Tuning an antibody Fv against a putative pterin-4-alpha-carbinolamine dehydratase

The starting design was an antibody Fv sitting against a mostly helical face of its target, a putative bacterial pterin-4-alpha-carbinolamine dehydratase. All structures, and every gain, loss or tie in binding, were computed rather than measured.

Target: MEEKLQQREIEEALGELPGWNYEGGYIRKEYITKNWKETVFLFNAIASLAEALWHHPDVELGYKRVLVKLQTHEVGGITKRDTELAKEIERLAGLILKR

Starting design: VH: EVQLVESGAEVKKPGSSVKVSCKASGDTFSYYIISWVRQAPGQGLEWMGGILPFIGIANYAQKFQGRVTITADESTSTAYMELSSLRSEDTAVYYCARRPLGRGLDLALLYAMDVWGQGTTVTVSS VL: QSALTQPASVSGSLGQSVTISCTGSSSNIGISYYVSWYQQHPGKAPNLMIYDTNRASGVSNRFSGSKSGNTASLTISGLQAEDEADYYCSSSPLLGDAVFGGGTKLTVL

Numbering runs sequentially along each chain. Binder residues carry a VH or VL label, and unlabelled residues belong to the target.

CDR-H2 covered Ala45, Ser48 and the hydrophobic group of Leu92, Leu95 and Ile96, while VH Tyr31 lay against Ser48 and Glu51. CDR-H3 made backbone hydrogen bonds to Ala52 and Arg81, with side chains reaching Leu53, Trp54, Glu84 and their surroundings. CDR-L3 met Leu53, Glu88 and Arg91.

1. For VH L52M/I55V/D106P with VL Y33K, the model expected binding to rise. VH Met52 traded contact with Ser48 for Leu49 and Leu92, plausibly better partners for a flexible hydrophobic side chain. VH Val55 kept Ala45 and added Asn44, and VH Pro106 may have stiffened CDR-H3. The set won even though VL Lys33 approached the like-charged Lys87 and VH Tyr111 lost its hydrogen bond to Glu84. It became the baseline, the design used for further edits.

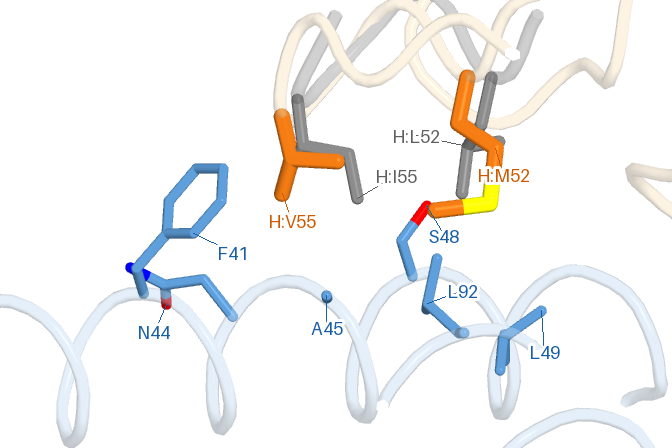
VH I55V and L52M near target Ala45, Ser48, Leu49 and Leu92, with old side chains gray, new ones orange and target residues blue. Throughout, dashed lines are the polar contacts of just the one model drawn; a bond that most other predictions lack is treated as absent in the text.

2. VH P106D/L107D with VL I31W/L95N was expected to lower affinity sharply. VH Leu107 had rested along Lys80, Arg81 and Glu84, whose side chains have nonpolar stems. Aspartate probably covered those poorly and may have repelled Glu84, but the variant could not be placed reliably. The baseline stayed.

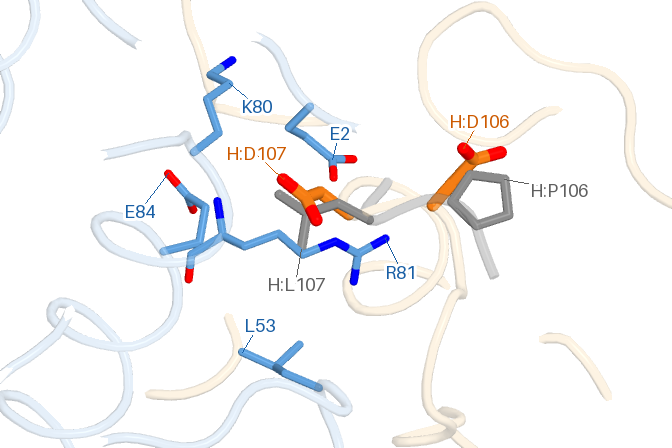
VH L107D and P106D, overlaid on the earlier pose, near target Lys80, Arg81 and Glu84.

3. With VH R103I and VL I31Q/Y34V, the Fv was predicted to bind far worse. VH Arg103 had lain against Trp54, and VL Tyr34 had grazed Lys80 and Glu84. Isoleucine lacks arginine's reach and its flat cationic end, which suits an aromatic ring. That was only a possible cause, since the rejected variant's binding geometry was uncertain.

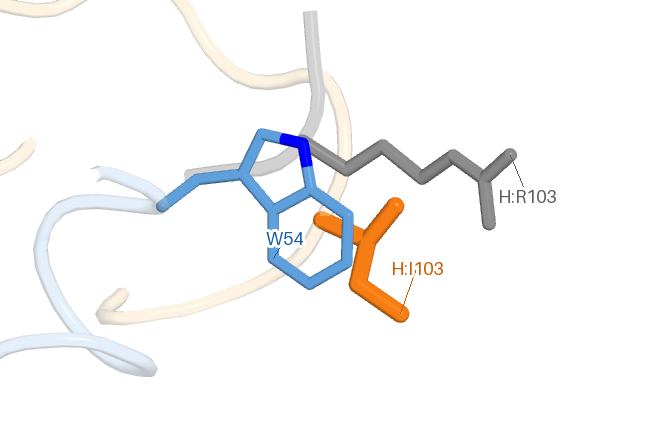
VH R103I, overlaid on the earlier pose, beside target Trp54.

4. The variant with VH L105P/Y111M and VL L94F showed greatly reduced predicted binding. VH Pro105 kept the backbone bond to Arg81, and VL Phe94 added contact with Leu49 and Ala52. VH Met111, however, touched Glu84 and gave up tyrosine's hydrogen bond and contact with Glu88. That loss may have mattered; the added hydrophobic contact did not rescue the set.

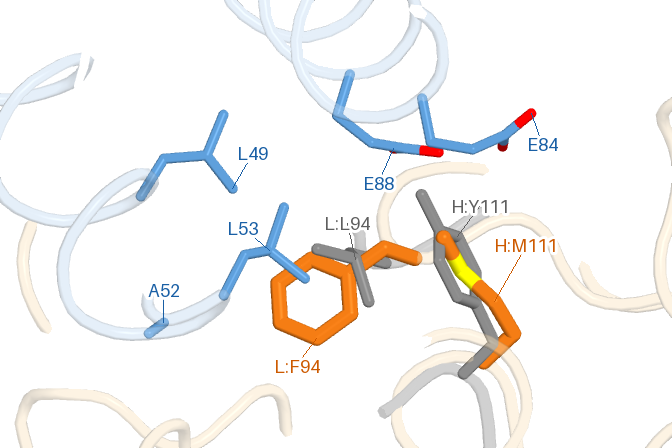
VL L94F and VH Y111M among target Leu49, Leu53, Glu84 and Glu88.

5. For VH V55R/L107Y/L110F with VL S32Y, the model expected binding to fall steeply. VH Val55 had touched Asn44 and Ala45, VH Leu107 the stretch around Arg81, and VH Leu110 the side of Leu53. Every replacement was larger, so crowding was plausible, although no dependable structure emerged to confirm it. None was kept.

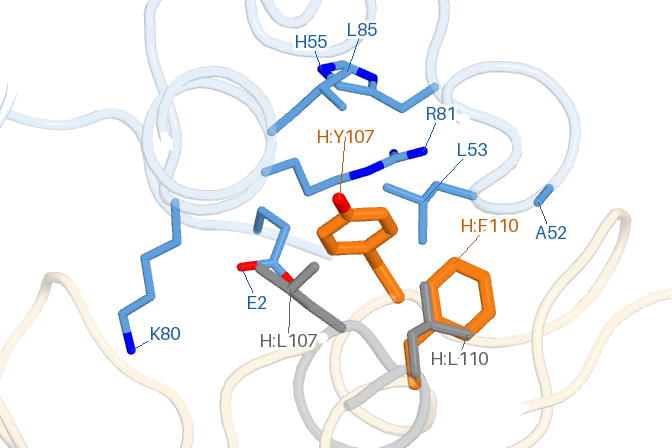
VH L107Y and L110F near target Leu53, Lys80 and Arg81.

6. VH M52T/P106W with VL P93K/L94R was expected to weaken affinity greatly. VL Pro93 had leaned on Arg91, and VL Leu94 on Leu53 and Glu88. Positive charges beside an arginine and a leucine probably fitted badly, and VH Thr52 may have fallen short of Leu49 and Leu92. The new arrangement was unresolved, and the baseline stood.

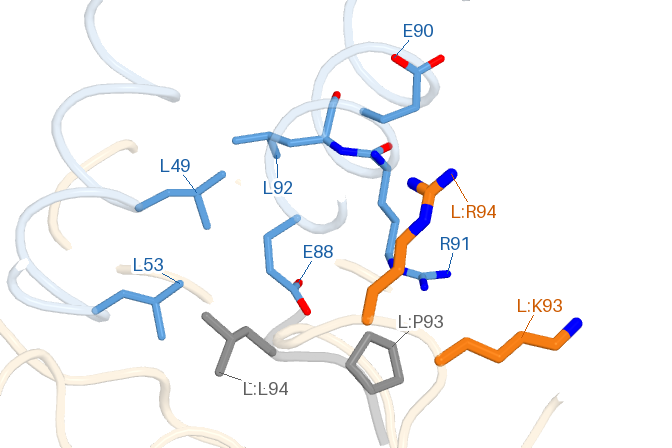
VL L94R and P93K, overlaid on the earlier pose, near target Leu53, Glu88 and Arg91.

7. Given VH I57T/L101V/L107E and VL L94Y, the Fv was predicted to bind much more weakly. VH Ile57 had nestled against Phe41, Leu92 and Ile96, a greasy patch less suited to threonine. VH Glu107 also put an acid where leucine had met Glu84. Either could have hurt, but the discarded variant gave no trustworthy contacts.

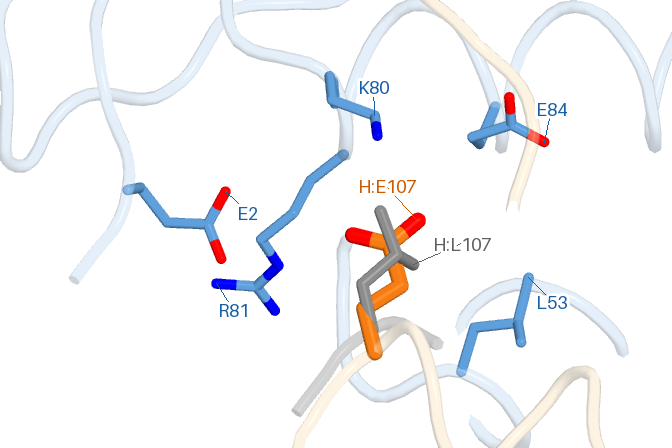
VH L107E near target Lys80, Arg81 and Glu84.

8. The variant with VH M52T/N59Y/P100M and VL S32Q showed much poorer modelled binding. It replaced VH Met52, which had reached Leu49 and Leu92, and VH Asn59, which had touched Leu95. VH M52T had now appeared in two heavy losses, though never alone. With the placement uncertain, no single edit could be blamed, and all were dropped.

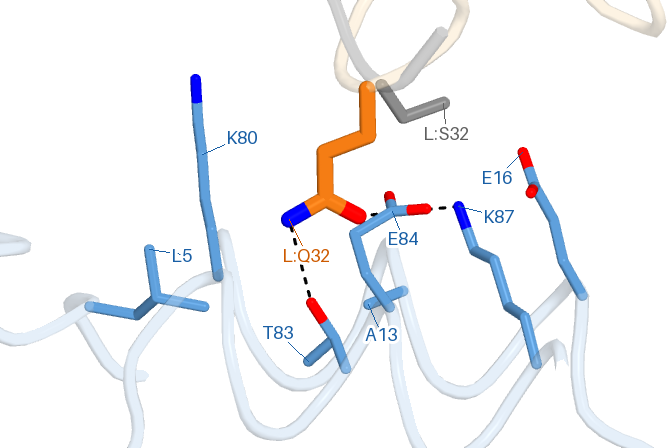
VL S32Q near target Glu16, Lys80 and Lys87.

9. For VH Y111K alone, the model expected binding to fall. VH Tyr111 had both lain against Glu88 and hydrogen-bonded to it, whereas the lysine formed a salt bridge with Glu84. Charge pairing apparently did not repay the loss of the ring and hydroxyl, so tyrosine stayed.

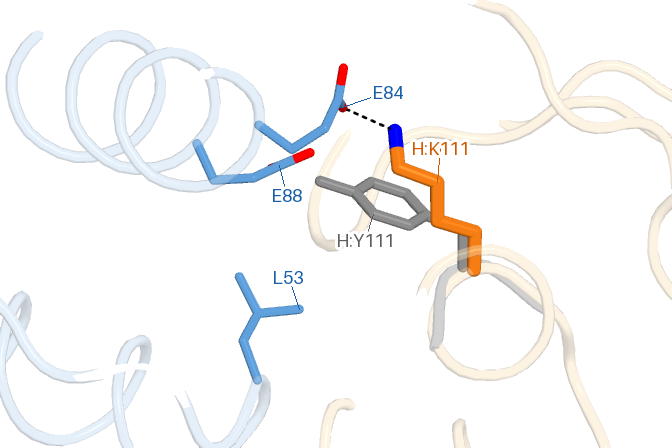
VH Y111K with target Leu53, Glu84 and Glu88.

10. VH V55I/P100R/L110A was expected to raise affinity. The restored VH Ile55 left Asn44 and spanned Ala45, Ser48 and Leu49. VH Arg100 made no lasting contact, VH Ala110 only brushed Leu53, and VH Met52 lost Leu92. Meanwhile VH Tyr31, VH Phe54 and VH Leu101 all gained contact with Ala52, suggesting that the loops had settled around this small residue. The three edits entered the baseline together.

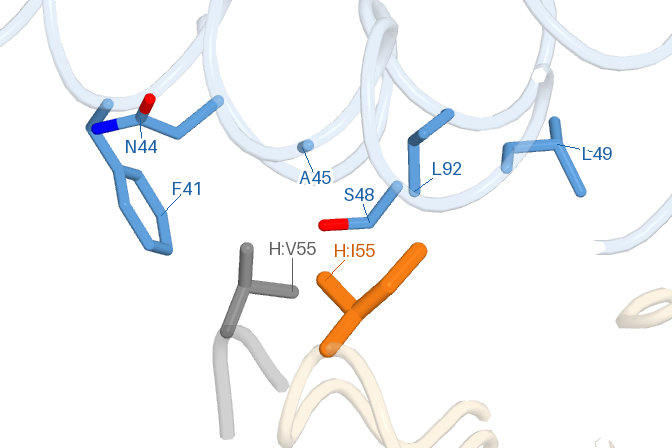
VH V55I near target Asn44, Ala45, Ser48 and Leu49.

11. With VH M52F/R103F/L107F/Y111Q, the Fv was predicted to bind far worse. The old side chains had met Leu49, Trp54, the Arg81 region and Glu88, respectively. Fitting three rigid rings while losing the tyrosine may have been too disruptive, but the model found no convincing placement. The baseline was retained.

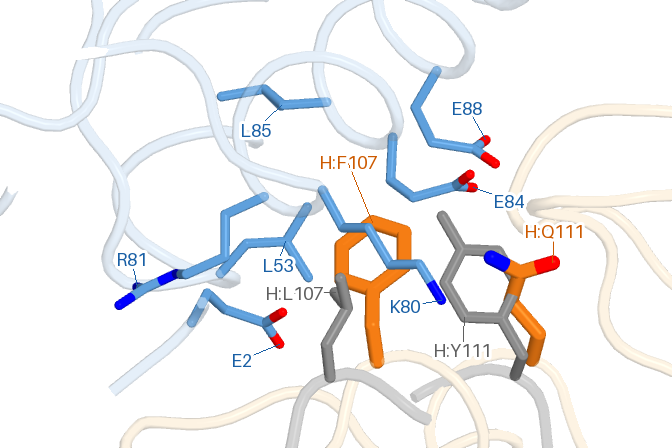
VH L107F and Y111Q near target Lys80, Arg81, Glu84 and Glu88.

12. The VH A108S variant showed essentially unchanged predicted binding. Neither side chain engaged the target consistently, so the added hydroxyl presumably had little to gain or disturb. Alanine remained in the baseline.

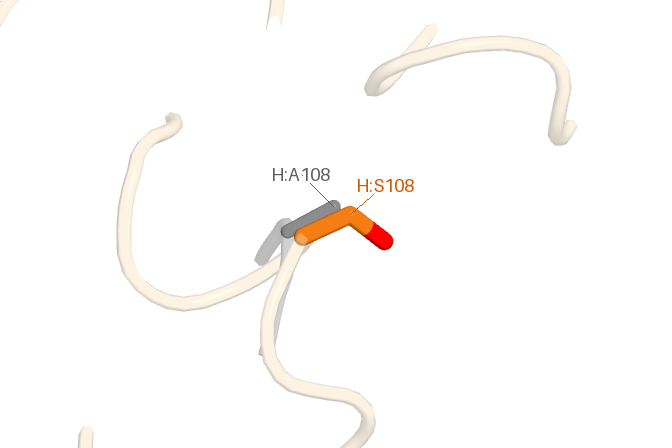
VH A108S, with no target residue close enough to draw.

13. For VH I57M/N59R with VL K33Y, the model expected a large drop in binding. VH Met57 touched Leu95 in place of Phe41, Leu92 and Ile96, while VH Arg59 only skimmed Leu95. VH Met52 lost Leu49 and VH Ile55 lost Ala45 and Ser48, suggesting a dislodged CDR-H2. Removing the like-charge pairing of VL Lys33 with Lys87 did not save the set.

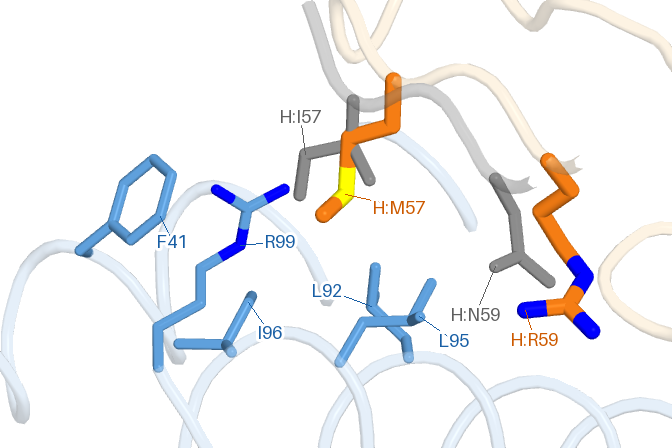
VH I57M and N59R near target Phe41, Leu92, Leu95 and Ile96.

14. VH R103F alone was expected to lower affinity. Phenylalanine still met Trp54, but VH Leu107 lost contact with Lys80. Arginine may have offered a cation–pi interaction or supported the loop's shape better, and it was kept.

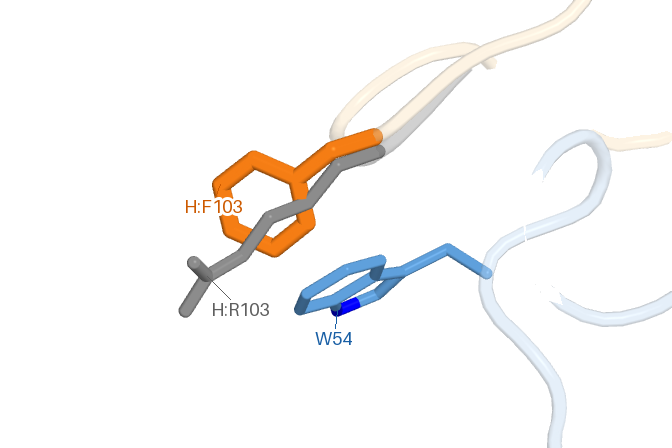
VH R103F beside target Trp54.

15. With VH R99K, the Fv was predicted to bind better. Neither residue held a steady target contact, and elsewhere VH Met52 lost Leu49 and VH Ile57 lost Leu92. The contacts therefore did not explain the gain, though an indirect effect on CDR-H3 was possible. The edit joined the baseline.

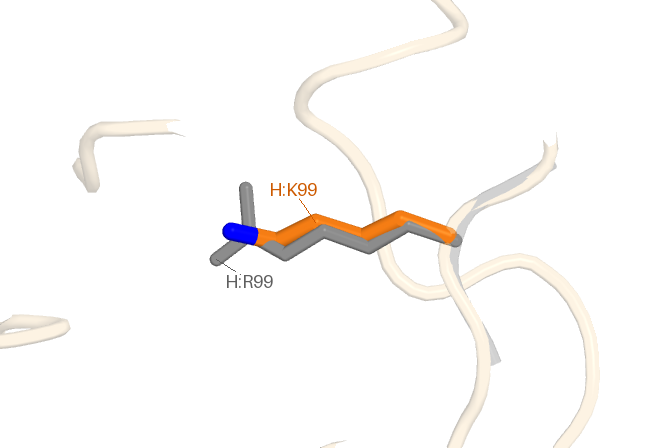
VH R99K, with no target residue near enough to show.

16. The variant with VH I55M/R100P/G104H and VL A98L showed sharply reduced computed binding. VH Met55 kept Ala45 but exchanged Ser48 for Leu92. VH His104 made glancing contact with Trp54, and the other two positions stayed out of steady contact. Losing a glycine and adding a proline may have strained CDR-H3, but the contacts left the cause open. The baseline stayed.

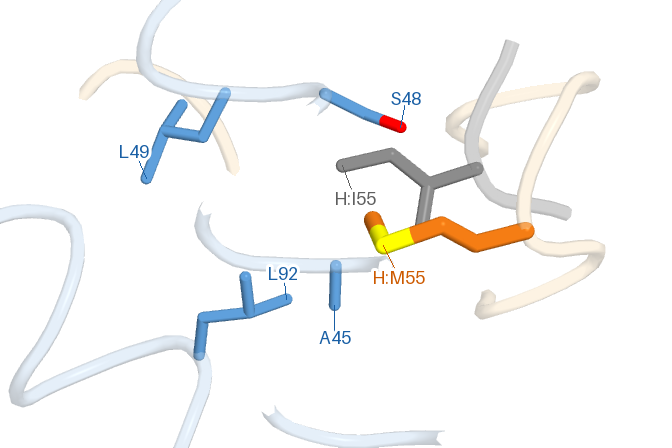
VH I55M near target Ala45, Ser48, Leu49 and Leu92.

The best design was variant 15, predicted to bind far better than the start and modelled with a confident interface. It carried VH L52M/R99K/P100R/D106P/L110A and VL Y33K.

Final design: VH: EVQLVESGAEVKKPGSSVKVSCKASGDTFSYYIISWVRQAPGQGLEWMGGIMPFIGIANYAQKFQGRVTITADESTSTAYMELSSLRSEDTAVYYCARKRLGRGLPLALAYAMDVWGQGTTVTVSS VL: QSALTQPASVSGSLGQSVTISCTGSSSNIGISKYVSWYQQHPGKAPNLMIYDTNRASGVSNRFSGSKSGNTASLTISGLQAEDEADYYCSSSPLLGDAVFGGGTKLTVL

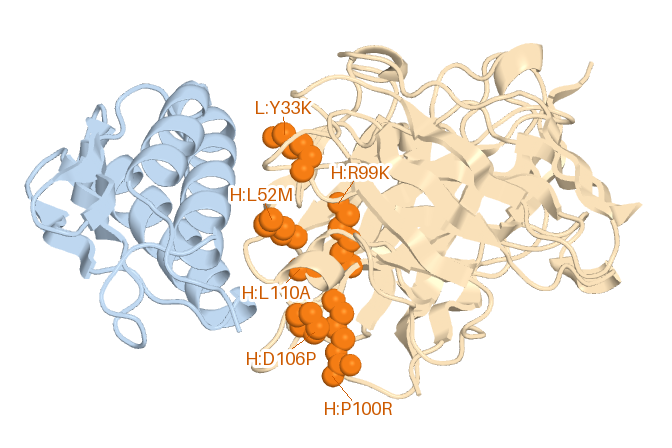
The final complex, with the target pale blue, the binder pale orange and side chains that differ from the start as orange spheres.

Overall, the predictions favored hydrophobic cover from CDR-H2: VH Phe54 over Ser48 and Ala52, a branched aliphatic residue at VH 55 over Ala45, and VH Ile57 against Phe41 and Ile96. In CDR-H3, they favored backbone hydrogen bonds from VH Gly102 to Ala52 and VH Leu105 to Arg81, with VH Leu107 along Lys80, Arg81 and Glu84. Single edits gave the firmest preferences: arginine over phenylalanine at VH 103 beside Trp54, tyrosine over lysine at VH 111 beside Glu84 and Glu88, and lysine over arginine at VH 99, outside the contact surface.

In the light chain, the favored design kept VL Pro93 against Arg91 and VL Leu94 against Leu53 and Glu88. It also had a polar rim, where the VL Ile31 backbone bonded to Lys80, VL Ser32 bonded to Glu16 and Lys87, and VL Lys33 formed a salt bridge with Glu16 despite nearby positive charges.

The predictions disfavored sets that put acids or aromatic rings at VH 107, enlarged VL Leu94 or replaced VH Ile57, although those edits always came with others. Neither extra contact nor a new salt bridge was enough to ensure better predicted binding.